Interface mutations in an antibody Fv against a Variovorax monooxygenase

Target, antibiotic biosynthesis monooxygenase from Variovorax: MIIVTGHAIAREGADEAMQKLAVEHVLRSRAEPGCVSHEVCRDVQQPQRFVFVERWRDMAALQAHFQVEASRQFAKSMAQLSDGRPEMAIYQAEAVKLA

Starting Fv, heavy and light variable domains: VH: QVQLVQSGAEVKKPGASVKVSCKASGYTIDDYPLNWVRQAPGQGLEWMGWILQKHDAKNYAQKVQGRVTMTADTSTSTAYMDLRSLRSDDTAVYYCARLGVPGFIGMVYGKDVWGQGTTVTVSS VL: DIVMTQTPLSLSVTPGQPASISCKSSQSLLRTGGGNQLYWYLQKPGQPPQLLIYENSPADSGVPDRFSGSGSGTDFTLKISRVEAEDVGIYYCMQGRSGPRTFGQGTKVEIK

The site spans a target helix carrying A75 to L81, the loop and strand from D83 to M88, and a patch around R11 to L21. The heavy chain covers the helix and the patch, while heavy CDR-H3 and the light chain meet around target R85. Residues are numbered sequentially along each chain, not by an antibody scheme. All structures are computed models, and every binding outcome is a prediction drawn from them.

The first mutant is heavy Y32I, at a CDR-H1 tyrosine that rests against target K76. Its predicted binding outlook is negative relative to the starting design. The model finds no reliable pose. A short, branched isoleucine probably cannot replace the broad ring that lies along the lysine.

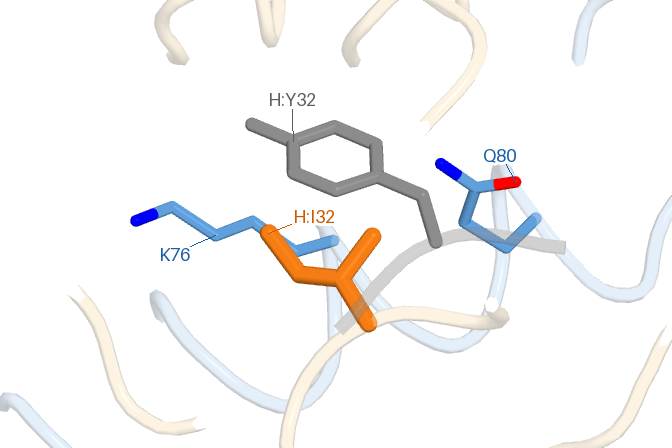
Heavy Y32I near target K76 and Q80, with the old side chain in gray, the new one in orange and target residues in blue. Here and below, any dashes link polar atoms that lie close in one sampled model; the text counts only contacts that most of the models share.

Light G34V/E55D alters a glycine that grazes target R85 and a glutamate that forms a salt bridge with it. This mutant is predicted to perform worse than the starting design. Its placement is uncertain. Valine may restrict CDR-L1, or the shorter acid may sit poorly, but the two effects cannot be separated.

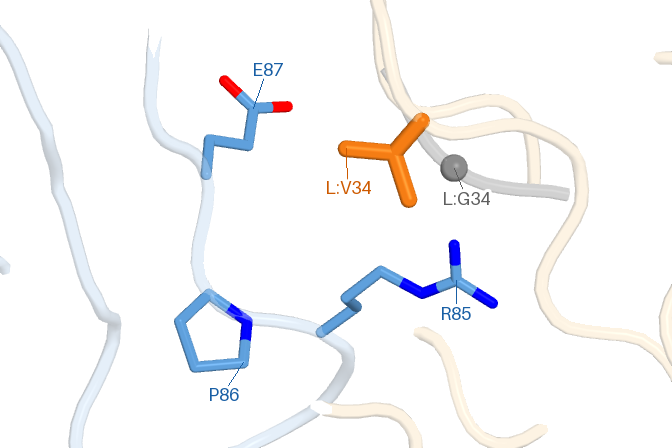
Light G34V with target R85, P86 and E87.

Heavy Y109F with light G96D changes a tyrosine lying against target K76 and A79 and a glycine at the edge of target D83 and G84. Carrying both, the binder is expected to attach less firmly. No dependable complex emerges. The heavy mutation removes only a hydroxyl, whereas the light one puts an acid near target D83, so repulsion is a plausible cause.

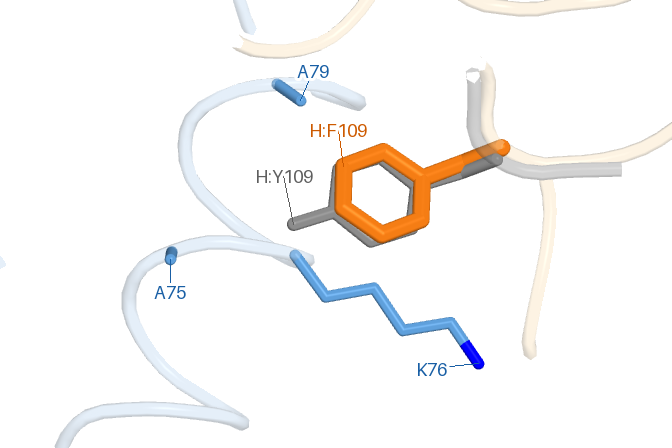
Heavy Y109F with target A75, K76 and A79.

Heavy G103W/M107W replaces two CDR-H3 residues whose backbones hydrogen-bond to target R85. If the pair is introduced, the predicted verdict is impaired binding. The pose is unresolved. Two large indoles may distort the loop that presents those backbone groups.

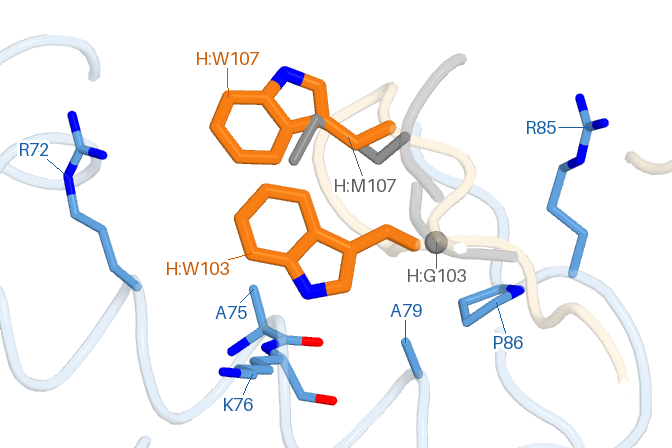
Heavy G103W and M107W with target R72, A75, K76, A79, R85 and P86.

Heavy H55M/N59K changes CDR-H2, where H55 touches target L21 and L81 and hydrogen-bonds to S77, and N59 contacts target E12. The pair is likely neutral for predicted binding. Heavy M55 lies against target S77 and L81 without the hydrogen bond, and heavy K59 touches target E12 without forming a salt bridge. This edge of the interface appears tolerant.

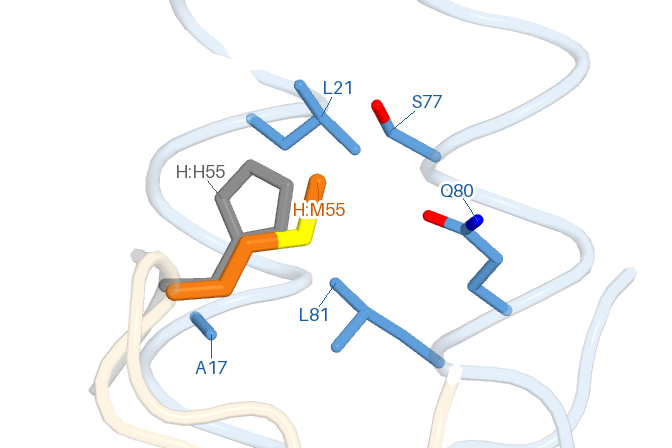
Heavy H55M with target A17, L21, S77, Q80 and L81.

Heavy G106W enlarges a CDR-H3 glycine in marginal contact with target R85. The computed outlook for binding is negative. The mutant cannot be placed with confidence, which suggests that the loop needs either the small size or the backbone freedom of glycine here.

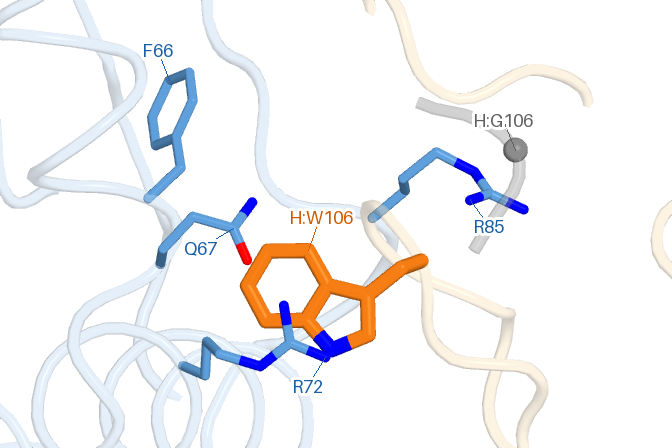
Heavy G106W laid onto the earlier design's pose, with target F66, Q67, R72 and R85.

Heavy Y32V/Y109P removes two tyrosines that flank target K76. Against the target, this mutant is predicted to do worse than the starting design. Again the model settles on no clear arrangement. The loss of the heavy Y32 ring could suffice, as with isoleucine, and proline may also strain CDR-H3.

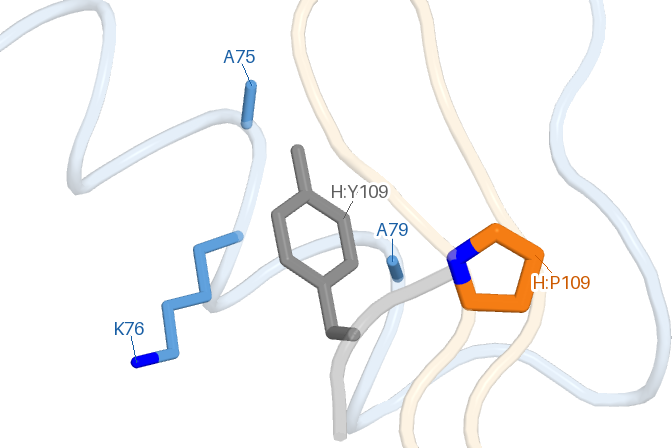
Heavy Y109P laid onto the earlier design's pose, with target A75, K76 and A79.

Light G35Y adds a ring at a CDR-L1 position with no consistent target contact. With it, the binder is expected to attach much more firmly, and the mutant becomes the best design so far. Light Y35 lies against target R85. Light T32 gains a hydrogen bond to target E87, while light R31 loses contact with target G84. An aromatic face suits the flat, charged end of arginine and probably explains the gain, perhaps helped by the loop's adjustment.

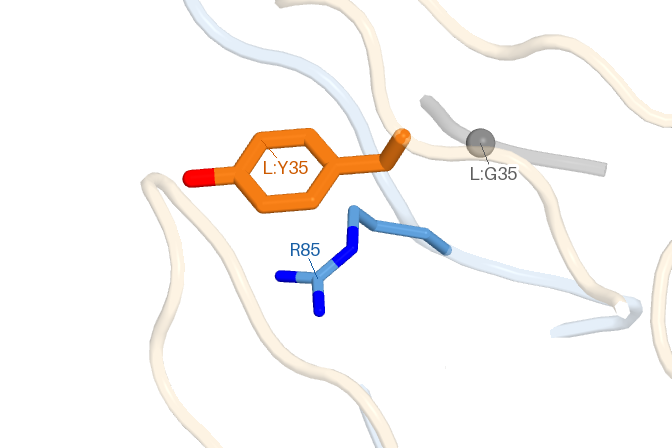
Light G35Y with target R85.

On this new background, heavy L52I/Y109A changes a leucine touching target Q80 and the tyrosine covering target A75, K76 and A79. The predicted verdict is impairment. Heavy I52 still reaches target Q80, but heavy A109 has no lasting contact. Heavy Y32, P33 and H55 lose contacts with target K76, Q80 and L21, respectively. New interactions, including a salt bridge from heavy D31 to target K76, apparently fail to offset the looser fit along the helix.

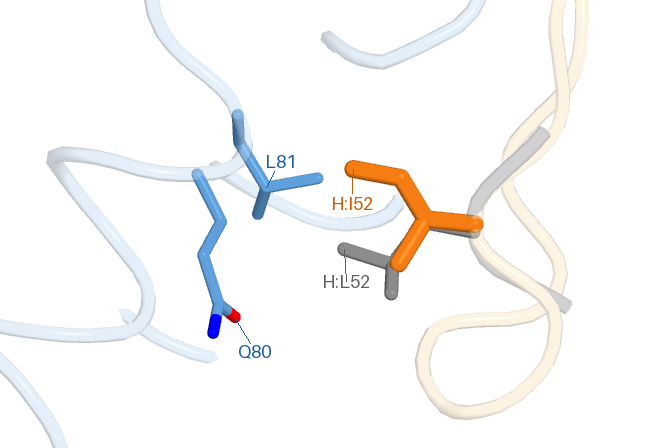
Heavy L52I with target Q80 and L81.

Heavy Y109D with light T32Y replaces the same tyrosine and a threonine that hydrogen-bonds to target E87. Relative to the best design so far, the pair is predicted to be neutral, and it is not kept. Heavy D109 makes no stable contact, although heavy V108 now meets target K76. Light Y32 lies against target H7 and E87 without the threonine's hydrogen bonds, and light R31 loses a salt bridge to E87. New packing may balance the losses, so heavy Y109 is dispensable in at least this combination.

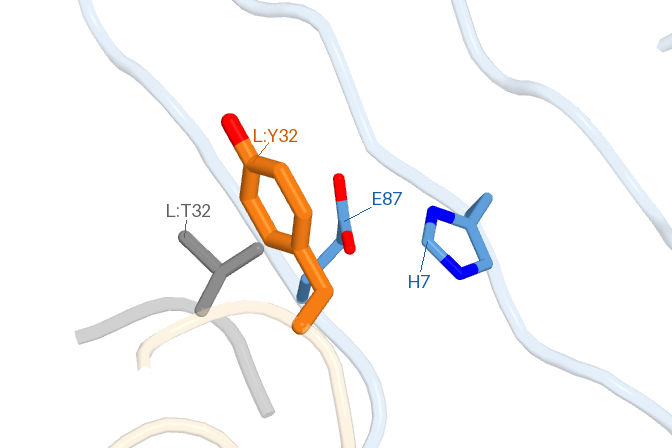
Light T32Y with target H7 and E87.

Heavy P33A with light E55V removes a proline against target Q80 and the salt bridge to target R85. The predicted outlook is neutral, leaving the best design so far unchanged. Light V55 falls out of contact, and heavy G103 and M107 lose their hydrogen bonds to target R85. However, the heavy A33 backbone bonds to target Q80, and heavy D31 and Y32 gain polar contacts with target K76. Gains on the helix may compensate for losses at the arginine.

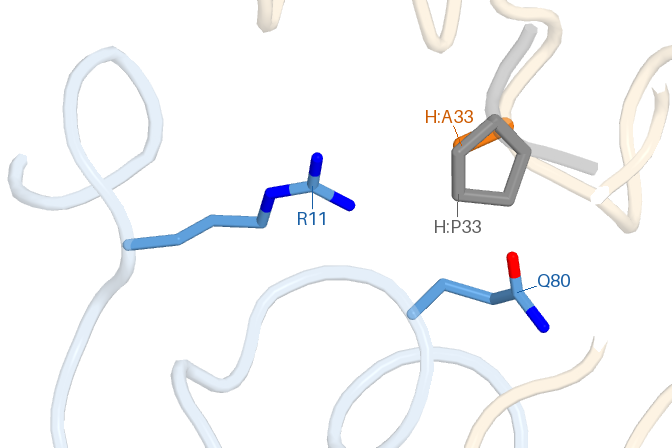
Heavy P33A with target R11 and Q80.

Heavy G103D places an acid at a glycine whose backbone bonds to target R85. The mutant is predicted to perform far worse than the best design so far. It yields no trustworthy pose despite the favorable charge. Together with the earlier tryptophan pair, this suggests that the turn has little tolerance for a side chain.

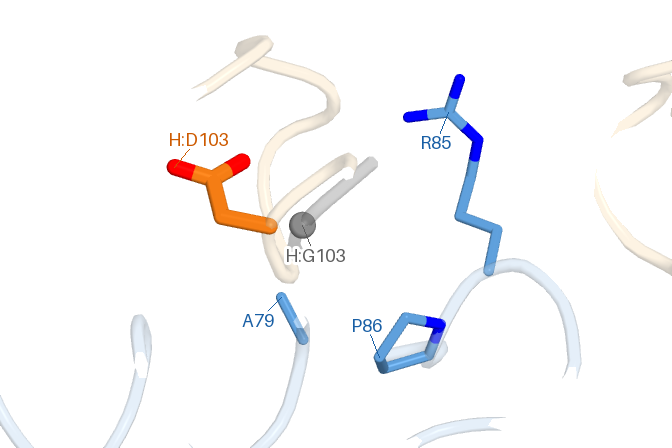
Heavy G103D with target A79, R85 and P86.

Heavy N35Q/V101Q alters an asparagine just within reach of target R11 and a valine seated against target A79 and Q80. Carrying these mutations, the binder is expected to attach far less firmly. Heavy Q35 remains peripheral, while heavy Q101 hydrogen-bonds to target R11 and keeps Q80 but leaves A79. Heavy Y32 loses target K76, and heavy M107 loses its bond to target R85. A longer, polar residue may fit poorly where compact valine meets the helix, though the mutations are not tested separately.

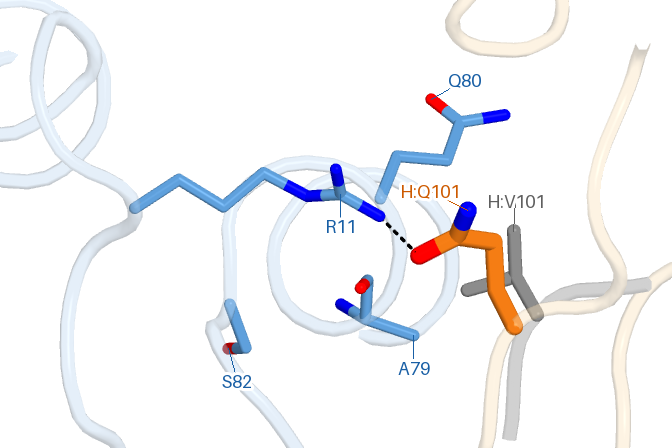
Heavy V101Q with target R11, A79, Q80 and S82.

Heavy F104Y with light S98Y changes a phenylalanine nestled among target A75, M78, P86, E87 and M88, and a serine that skirts target D83. The computed verdict is severe impairment. No convincing pose is found. The added hydroxyl may be unwelcome in a largely nonpolar pocket, or the light-chain ring may crowd the target loop.

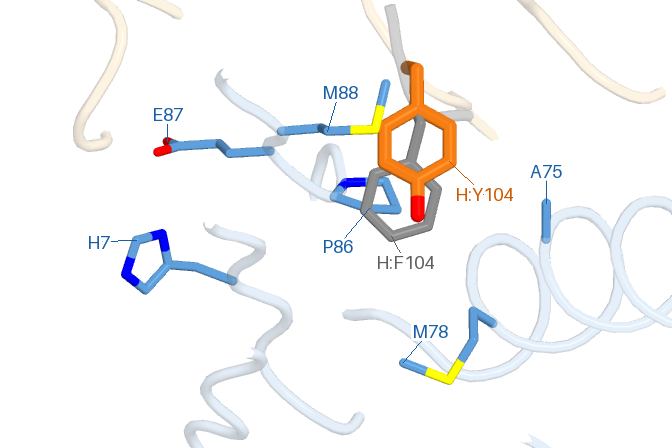
Heavy F104Y with target H7, A75, M78, P86, E87 and M88.

Heavy L52S with light Y35F changes the leucine against target Q80 and the ring against target R85. The pair is likely beneficial for predicted binding and becomes the best design so far. Light F35 keeps the arginine contact, suggesting that the ring matters more than the hydroxyl. Heavy S52 no longer holds a target contact, and heavy H55 loses target L21. These contacts do not explain the improvement.

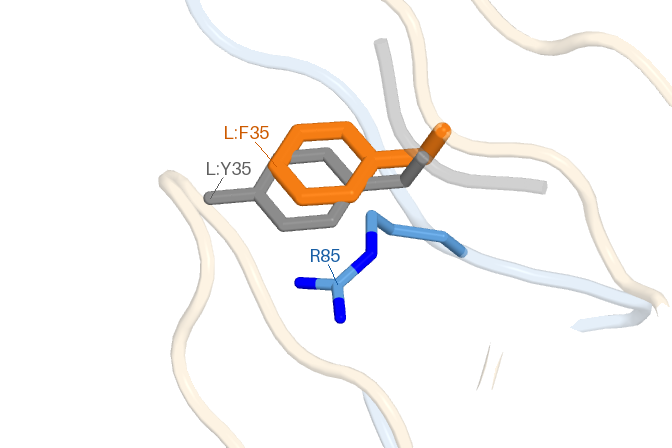
Light Y35F with target R85.

Light R31K/S98K replaces an arginine that bonds to the target D83 backbone and pairs with E87, along with the serine near D83. The predicted outlook is positive, and both mutations are carried forward. Light K31 lies along target G84, R85 and E87 and hydrogen-bonds to the R85 backbone, while light K98 only brushes target D83. Light Q37 gains contact with target G84, and light G96 forms a backbone-to-backbone hydrogen bond with it. Closer seating of the target loop may be responsible, but neither lysine can be credited alone.

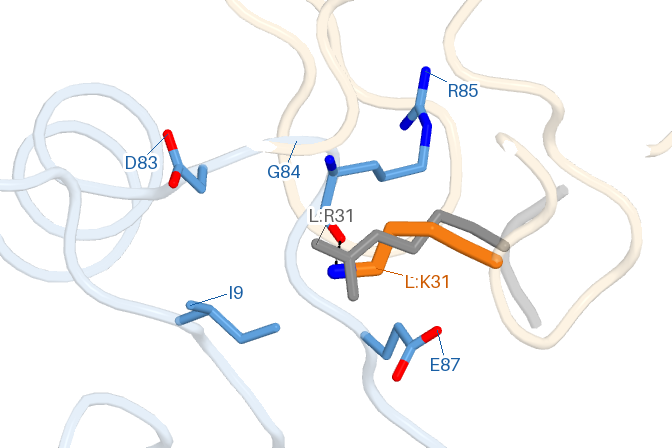
Light R31K with target I9, D83, G84, R85 and E87.

Light G33R/Q37Y changes a glycine without a regular contact and a glutamine that touches target G84 and R85 and bonds to the R85 backbone. This mutant is predicted to perform far worse than the best design so far. Light R33 forms a salt bridge with target E87, and light Y37 keeps the backbone bond but loses packing against R85. Heavy F104 loses target M78, heavy I105 loses target M88, and light T32 loses its backbone bond to target E87. The added bulk may shift the target away from CDR-H3.

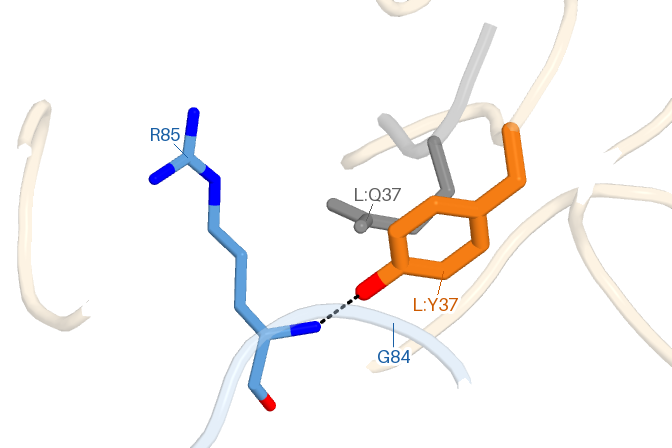
Light Q37Y with target G84 and R85.

The best design overall carries heavy L52S and light R31K/G35F/S98K. It is predicted to bind far better than the starting design, with moderate confidence in the modelled interface.

Final Fv: VH: QVQLVQSGAEVKKPGASVKVSCKASGYTIDDYPLNWVRQAPGQGLEWMGWISQKHDAKNYAQKVQGRVTMTADTSTSTAYMDLRSLRSDDTAVYYCARLGVPGFIGMVYGKDVWGQGTTVTVSS VL: DIVMTQTPLSLSVTPGQPASISCKSSQSLLKTGGFNQLYWYLQKPGQPPQLLIYENSPADSGVPDRFSGSGSGTDFTLKISRVEAEDVGIYYCMQGRKGPRTFGQGTKVEIK

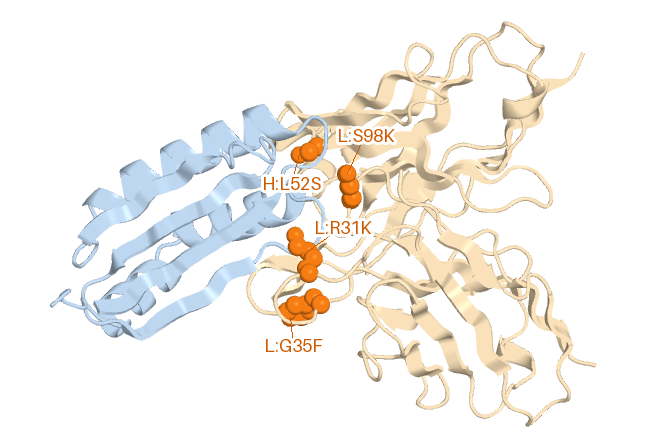
The final complex, with the target in pale blue, the binder in pale orange and side chains that differ from the start as orange spheres.

The predictions favor a binder that surrounds target R85 and follows the backbone of its loop. The clearest gain comes from an aromatic ring at light 35, where tyrosine and phenylalanine both serve. Around it, light K31, T32, Q37, G96 and G99 supply hydrogen bonds from target D83 to E87, and light E55 pairs with R85, though that salt bridge can be traded for other contacts. Heavy 103 and 106 are best left as glycine, and heavy 32 as an aromatic against target K76. Evidence from paired mutations also favors compact, nonpolar heavy V101 against the helix and heavy F104 in the pocket by target M78 and M88. Heavy 52, 55 and 59 appear more permissive. The changes to avoid are bulk or charge at the CDR-H3 glycines, probably an acid beside target D83, and new polar contacts that come at the expense of existing packing.